The target was an EthD family reductase from Polyangium: MYRVTILYPHAEGKRFDLDYYVQKHVPMVRALLGPFGLRSAEVAEGLPRNGAPPPFVVIASMTFDSLEDFQRGMAQHGRQINEDLPSYTDMKPTFQVSRIL

The starting nanobody (VHH), numbered sequentially along its chain, was: QVQLQESGGGLVQPGGSLRLSCAASGFTFSDYNMSWVRQAPGEGREWVSFITADGSKTYYADSVKGRFTIARDNVKNTLYLLMDSLKSDDTAVYYCAKMADLDDPNFIPYWGQGTQVTVSS

Predicted complex (target, then binder):
């Protein structure tokens, strides 16, 4: 199984609308990518440490049986998913694709 | 610079056949999975077919399964879509798509310019 991790790094003055992300964006992604083998989608909010902001305000992950499944879904729906980004953030996410051992 | 140039579209009768080609340059073609996607007027994009970099696996949307065949020639850097038993619902612009690498920031395929396929009596 494979994991696509989306990391939203903390940056001074940047916004992240967590309510929209959890209530609108992620449900949309689940609906669009579910037919393409999406097994799970999880969202984690970063917690402060010693009063300092977390390195990442949000970490989200998706799990697929194969990378081909993810690629096929993104071929059809990737533009719609990415065009929704400004609705919840002005941050630039970092992505990591991993094989689950 | 990635370049994808589709050709072979045209006007055909229902039940007819077309062969689409996509000439690829500006990247190592044999390293990338490839797709055909299509977009009908006023509609969203529809993934049609997918082939792995080495050609070992092929995938088809249910709407085209048994009628369309994807192939690639890694020596000539060319992607093909053989379309048989065409229906009016197949009318669309067809795009060759270089699937995103694991390093690509948004996982959006790179698209070509497209070639028009029109199925009409």
């Amino acid at each position: 199984m494979y994991r696509v991790t989306i990391l939203y790094p903390h940056a001074e003055g940047k916004r992240f609308d967590l309510d929209y992300y959890v209530q609108k964006h992620v449900p949309m992604v689940r609906a669009l990518l579910g037919p393409f083998g999406l097994r799970s989608a999880e969202v984690a909010e970063g917690l402060p440490r010693n009063g300092a902001p977390p390195p990442f305000v949000v970490i989200a992950s998706m799990t697929f049986d194969s990378l081909e499944d993810f690629q096929r879904g993104m071929a059809q729906h990737g533009r719609q998913i990415n065009e929704d980004l400004p609705s919840y953030t002005d941050m630039k996410p970092t992505f990591q694709v991993s094989r689950i051992l | 610079q990635v370049q994808l140039q589709e050709s072979g579209g045209g006007l055909v009768q229902p039940g007819g056949s077309l062969r689409l080609s996509c000439a690829a340059s500006g990247f190592t073609f044999s390293d990338y999975n490839m797709s055909w996607v299509r977009q009908a007027p006023g509609e969203g994009r529809e993934w049609v077919s997918f082939i792995t970099a080495d050609g070992s696996k092929t995938y088809y949307a249910d709407s085209v399964k048994g009628r369309f065949t994807i192939a690639r020639d890694n020596v000539k850097n060319t992607l093909y879509l053989l379309m048989d038993s065409l229906k009016s619902d197949d009318t669309a612009v067809y795009y060759c798509a270089k699937m995103a690498d694991l390093d690509d920031p948004n996982f959006i395929p790179y698209w070509g310019q497209g070639t028009q396929v029109t199925v009409s009596s």

All structures and outcomes here come from computed predictions, not from binding measurements.

The first candidate combined N33R in CDR1 with Y59W in CDR2, and in silico it greatly underperformed its parent, the starting design. N33 had hydrogen-bonded to target Q71, while Y59 lay against target E68 and R72. The larger side chains may have crowded that helix, but no reliable pose emerged to show it.

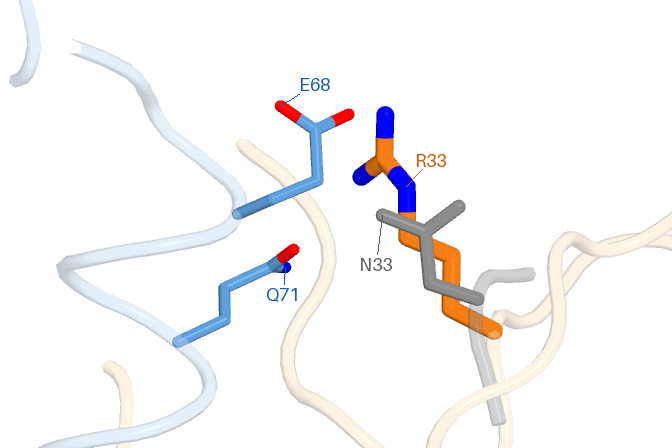
N33R is shown near target E68 and Q71, with the old side chain gray, the new one orange and target residues blue. Each close-up shows one of several predicted models, with close polar atoms joined by dashes; some don't hold up in repeat predictions, and the text doesn't count them.

With F50I and T52V in CDR2, the modelled interface deteriorated sharply. The F50 ring had covered target E68, Q71 and R72, whereas T52 only grazed E68. The candidate could not be placed with confidence, so loss of the broad aromatic face was only a plausible cause.

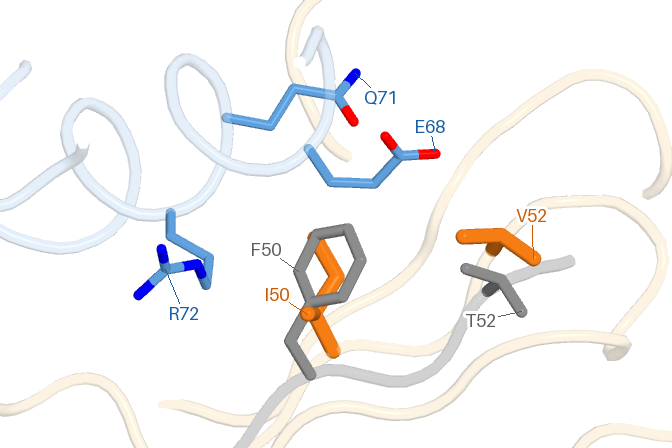
F50I and T52V appear beside target E68, Q71 and R72.

Pairing N33I with T52S gave a candidate that underperformed in silico. Its pose was uncertain, although an isoleucine side chain could not have kept the hydrogen bond from N33 to target Q71. Any effect of the smaller serine near target E68 could not be separated out.

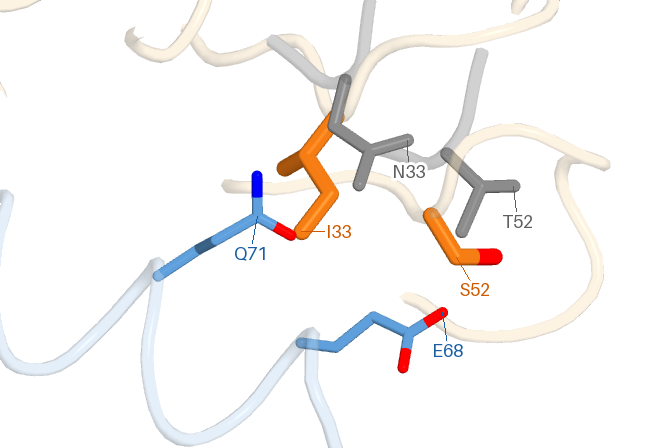
N33I and T52S are drawn with target E68 and Q71.

Next came F50Y with M99W in CDR3, and the modelled interface deteriorated severely. F50 and M99 had both rested on target Q71, with M99 also reaching A75. A rigid indole or an added hydroxyl may have been too much against this helix, but there was no dependable pose to inspect.

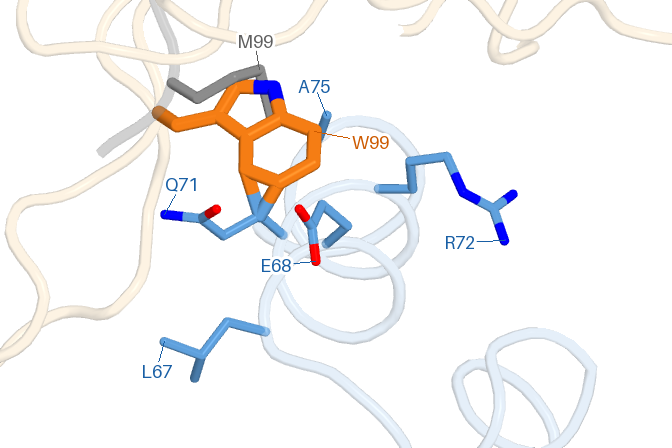
M99W is shown among target L67, E68, Q71, R72 and A75.

The candidate carrying F50Q and the CDR3 mutation P105A underperformed in silico. Q50 traded the ring's packing for a hydrogen bond to target Q71, and binder Y59 lost contact with target R72. Position 105 merely brushed target F95 either way, suggesting that the new polar contact did not repay the lost packing.

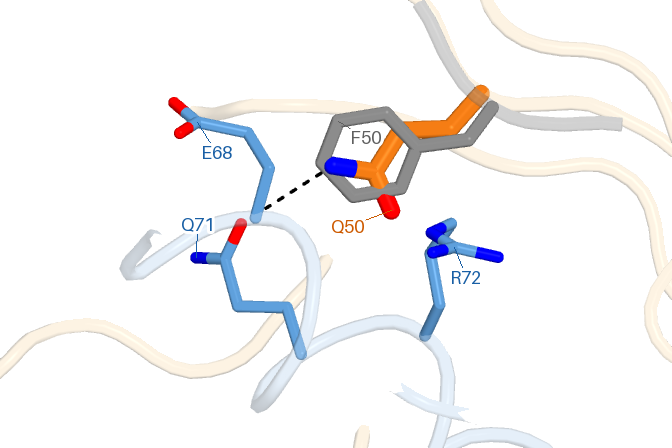
F50Q appears with target E68, Q71 and R72.

T52V alone left the modelled interface about level with the parent's. Valine rested more fully on target E68 than threonine had, without evident benefit, and was not kept. Its neutrality pointed to F50I as the likelier problem in the earlier pair.

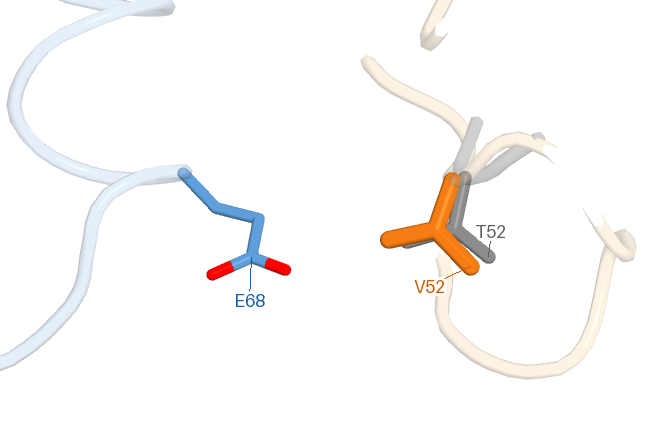
T52V is drawn beside target E68.

With L102W and F107L in CDR3, the candidate outperformed the parent in silico. L102 had touched target V97, whereas W102 lay against L67. L107 kept the phenylalanine's contacts with target F70, F95 and V97 but gave up M74. In the framework, V37 gained contact with target A75, and W47 with target F36 and Q76. Meanwhile, N106 lost its backbone hydrogen bond to target N82, and P109 left target A75. Redistributing bulk across this hydrophobic patch may have seated the whole nanobody better. Both mutations were carried into the new parent.

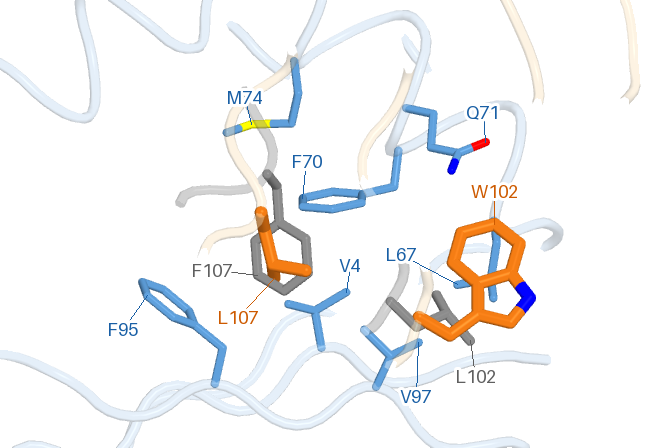
F107L and L102W are shown with target residues including L67, F70, M74, F95 and V97.

W102L together with P105L performed about the same as this parent in silico. The restored L102 reached target L67 and V97, while L105, like proline, scarcely met target F95. Leucine therefore seemed adequate at 102 in this setting, but neither mutation was retained.

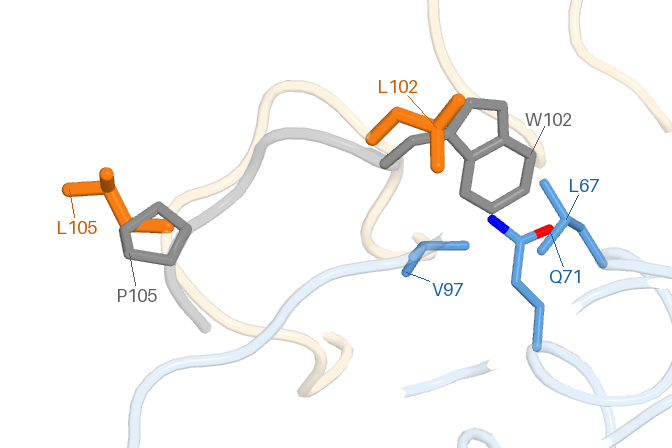
W102L and P105L appear with target L67, Q71 and V97.

When K57R in CDR2 was combined with D103G in CDR3, the modelled interface improved. K57 had made no lasting contact, but R57 formed a salt bridge with target E68, and binder Y59 gained a hydrogen bond to the same glutamate. Binder I108 lost contact with target G78. Arginine's long reach and broad charged group plausibly suited the carboxylate. Position 103 had no stable contact before or after, yet glycine could have helped through loop flexibility or removal of a charge. Both mutations joined the parent.

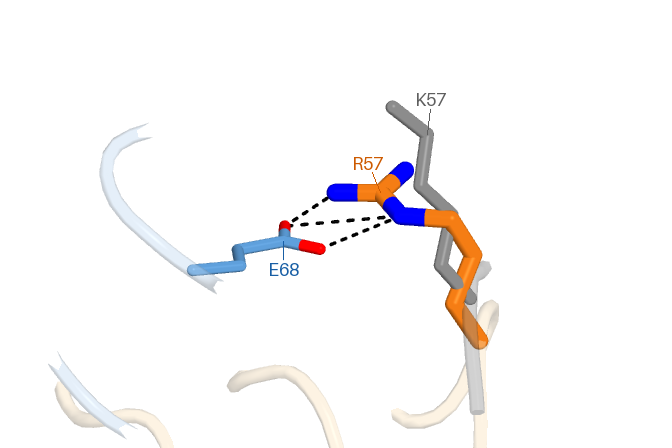
K57R is shown with target E68.

The single CDR3 mutation I108L outperformed the parent in silico and was kept. Isoleucine had leaned on target N82, and leucine held that contact while regaining G78. Glycine leaves a shallow hollow on a helix, which leucine, branching farther from the backbone, probably filled better.

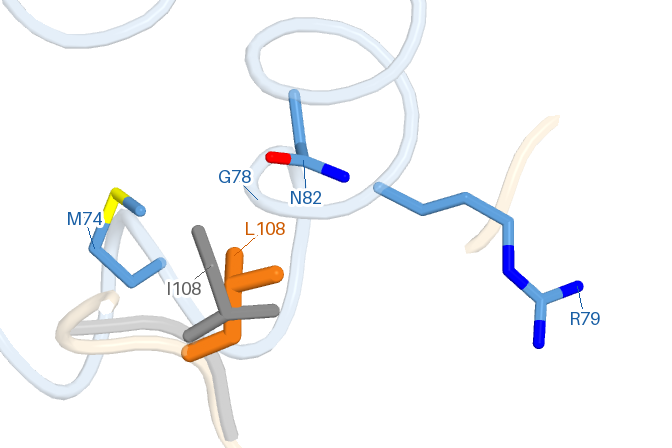
I108L is drawn among target M74, G78, R79 and N82.

Under the paired reversions W102L and L107F, the modelled interface deteriorated markedly. In this parent W102 spanned target L67, F70, Q71 and V97, of which leucine retained only V97. F107 added target V4 to the contacts of L107, apparently without making up the difference. The result supported placing the larger side chain at 102 and the smaller at 107.

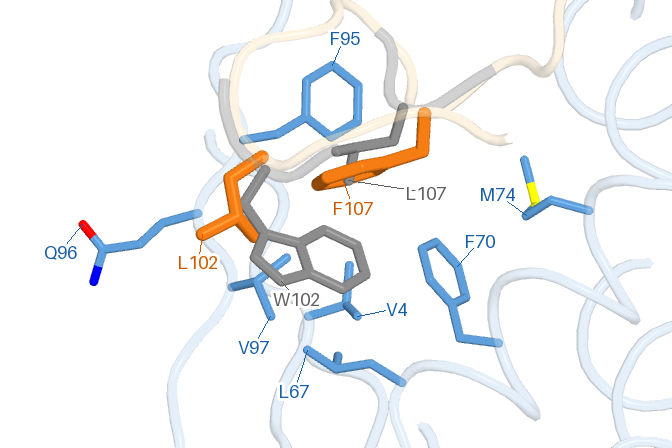
L107F and W102L appear with target residues including V4, L67, F70, F95 and V97.

On its own, F50N underperformed by a wide margin in silico. Asparagine only skimmed target E68, Q71 and R72, where the ring had packed, and binder Y59 lost its hydrogen bond to E68. Although these target residues are polar, their side-chain carbons seemed to form a platform for an aromatic face.

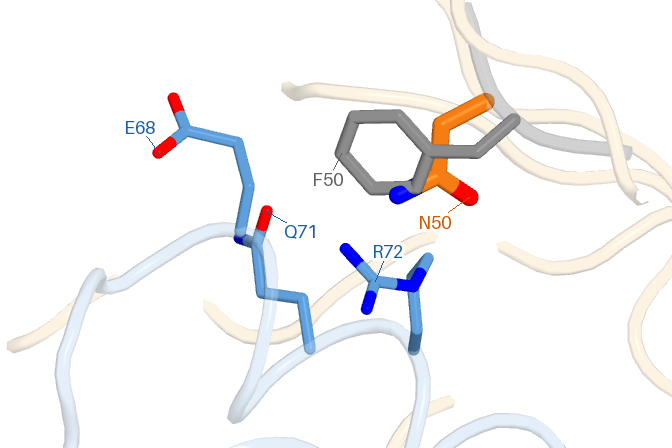
F50N is shown beside target E68, Q71 and R72.

The CDR3 mutations A100I and N106Y made the modelled interface deteriorate steeply. I100 kept alanine's backbone hydrogen bond to target Q71 and added packing against F70, Q71 and M74. Position 106 exchanged a glancing contact with target F95 for one with N82, and binder L107 lost target V97. The extra bulk may have displaced the loop, though neither mutation was tested alone.

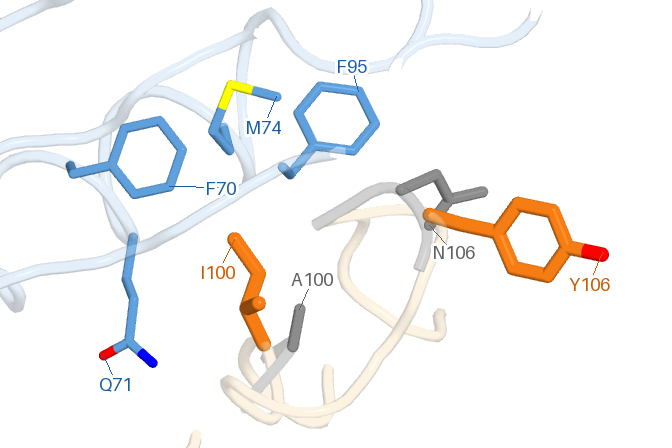
A100I and N106Y are drawn with target F70, Q71, M74 and F95.

A candidate bearing only L107V heavily underperformed in silico. Valine still met target F70 and F95 but no longer V97. It was probably too short to bridge the hydrophobic surface between the target's helix and strand.

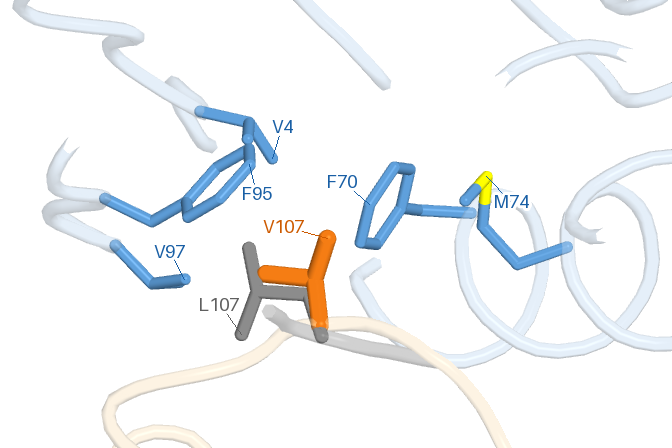
L107V appears among target V4, F70, M74, F95 and V97.

With N106F and L107F, the modelled interface deteriorated. Where N106 had hardly touched the target, F106 lay against N82, P93 and F95 and made a backbone hydrogen bond to N82. F107 added target V4 and M74. Binder W111, however, lost its hydrogen bond to the backbone of target A75. That loss may have mattered, but the mostly richer contacts did not readily explain the outcome.

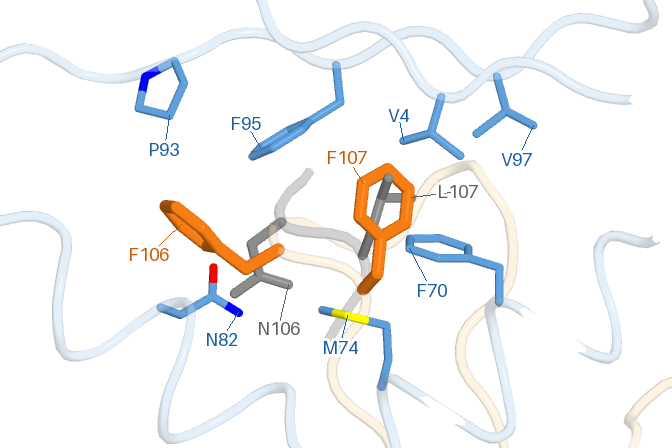
L107F and N106F are shown with target residues including V4, M74, N82, P93 and F95.

A100P combined with W102L underperformed the parent in silico. Proline preserved the backbone hydrogen bond to target Q71, while L102 held target L67 and V97 but lost F70 and Q71. Reduced coverage was one possible cause. Since W102L had been tolerated alongside P105L in an earlier parent, stiffening of the loop by proline was another.

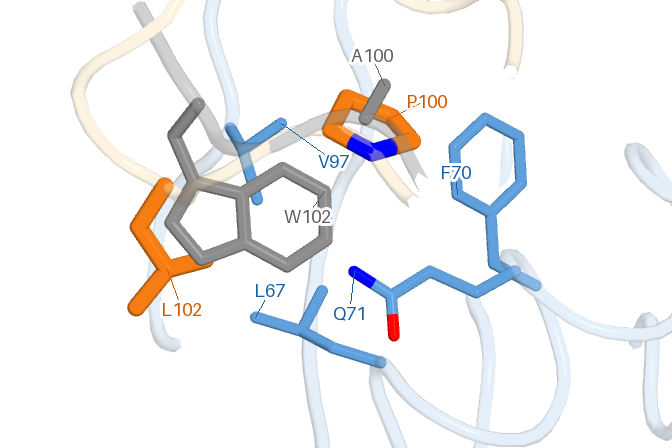
W102L and A100P are drawn with target L67, F70, Q71 and V97.

After L108F, the modelled interface deteriorated. The ring kept leucine's contacts with target G78 and N82 and added M74 and I81, so lost packing at this position was not the explanation. The site may simply have suited leucine's shape better than a larger, rigid ring.

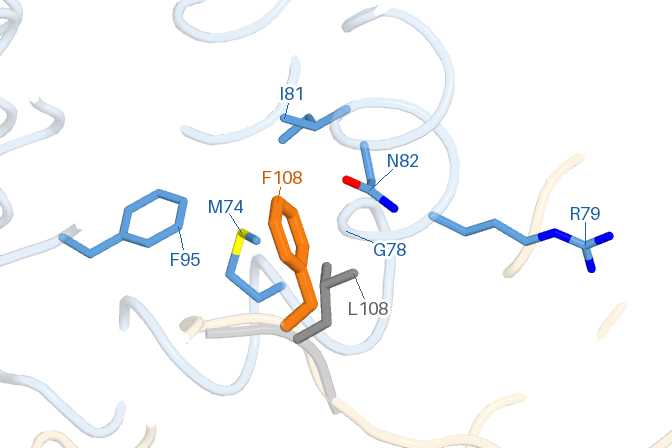
L108F appears with target residues including M74, G78, I81 and N82.

The candidate with T52L and L107S underperformed drastically in silico and had no trustworthy pose. T52 had been marginal beside target E68, whereas L107 had covered target F70, F95 and V97. A small polar serine on that hydrophobic patch was the likelier cause, although leucine at 52 could have contributed.

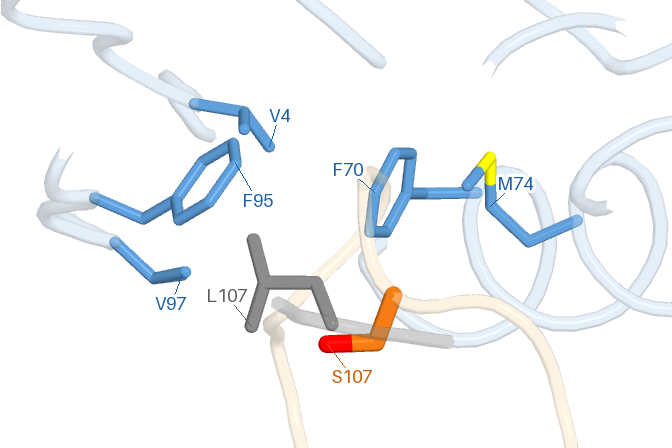
L107S, laid onto the parent's pose, is shown with target V4, F70, M74, F95 and V97.

With N33G, the modelled interface deteriorated greatly, and the nanobody could not be positioned reliably. Glycine removed the amide that had hydrogen-bonded to target Q71 and may also have loosened CDR1. Together with the arginine and isoleucine candidates, this suggested a need for a compact polar side chain here.

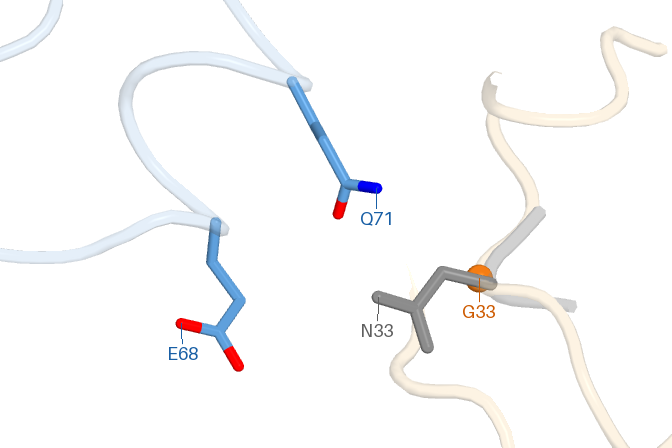
N33G is drawn near target E68 and Q71.

The best design overall was the candidate that added I108L to L102W, F107L, K57R and D103G. It far outperformed the starting nanobody in silico, and its interface was predicted with confidence. Its sequence was: QVQLQESGGGLVQPGGSLRLSCAASGFTFSDYNMSWVRQAPGEGREWVSFITADGSRTYYADSVKGRFTIARDNVKNTLYLLMDSLKSDDTAVYYCAKMADWGDPNLLPYWGQGTQVTVSS

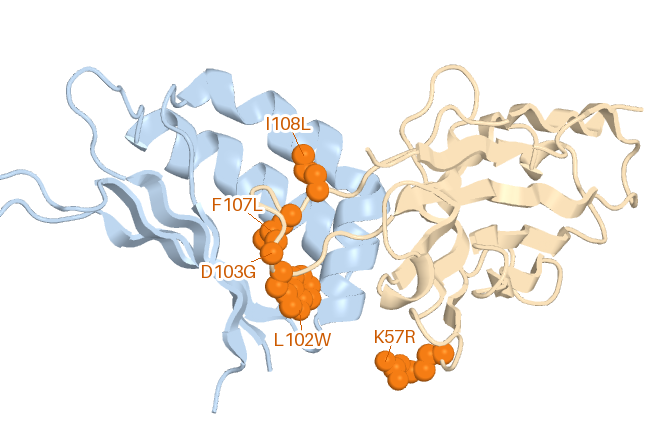
The whole final complex shows the target in pale blue and the binder in pale orange, with side chains that differ from the start as orange spheres.

The predictions favored a binder that followed the target's helical surface from L67 to N82 and extended CDR3 onto the strand residues F95 and V97. Along the helix, they favored an asparagine at 33 and the backbone of A100 hydrogen-bonding to target Q71, a phenylalanine at 50 across target E68, Q71 and R72, and R57 and Y59 as polar partners for target E68. M99 and the framework residues V37, W47 and W111 covered the stretch around target A75.

On the hydrophobic patch, the favored combination was a broad tryptophan at 102 with a leucine at 107 long enough to reach target V97, while another leucine at 108 sat over target G78 and N82. The predictions argued against replacing N33 or F50, shortening L107, or adding bulk at 99, 100 and 106 to 108, although most of the enlargements were tested only in pairs. Several bulkier candidates gained contacts and still underperformed, so fit appeared to matter more than added contact.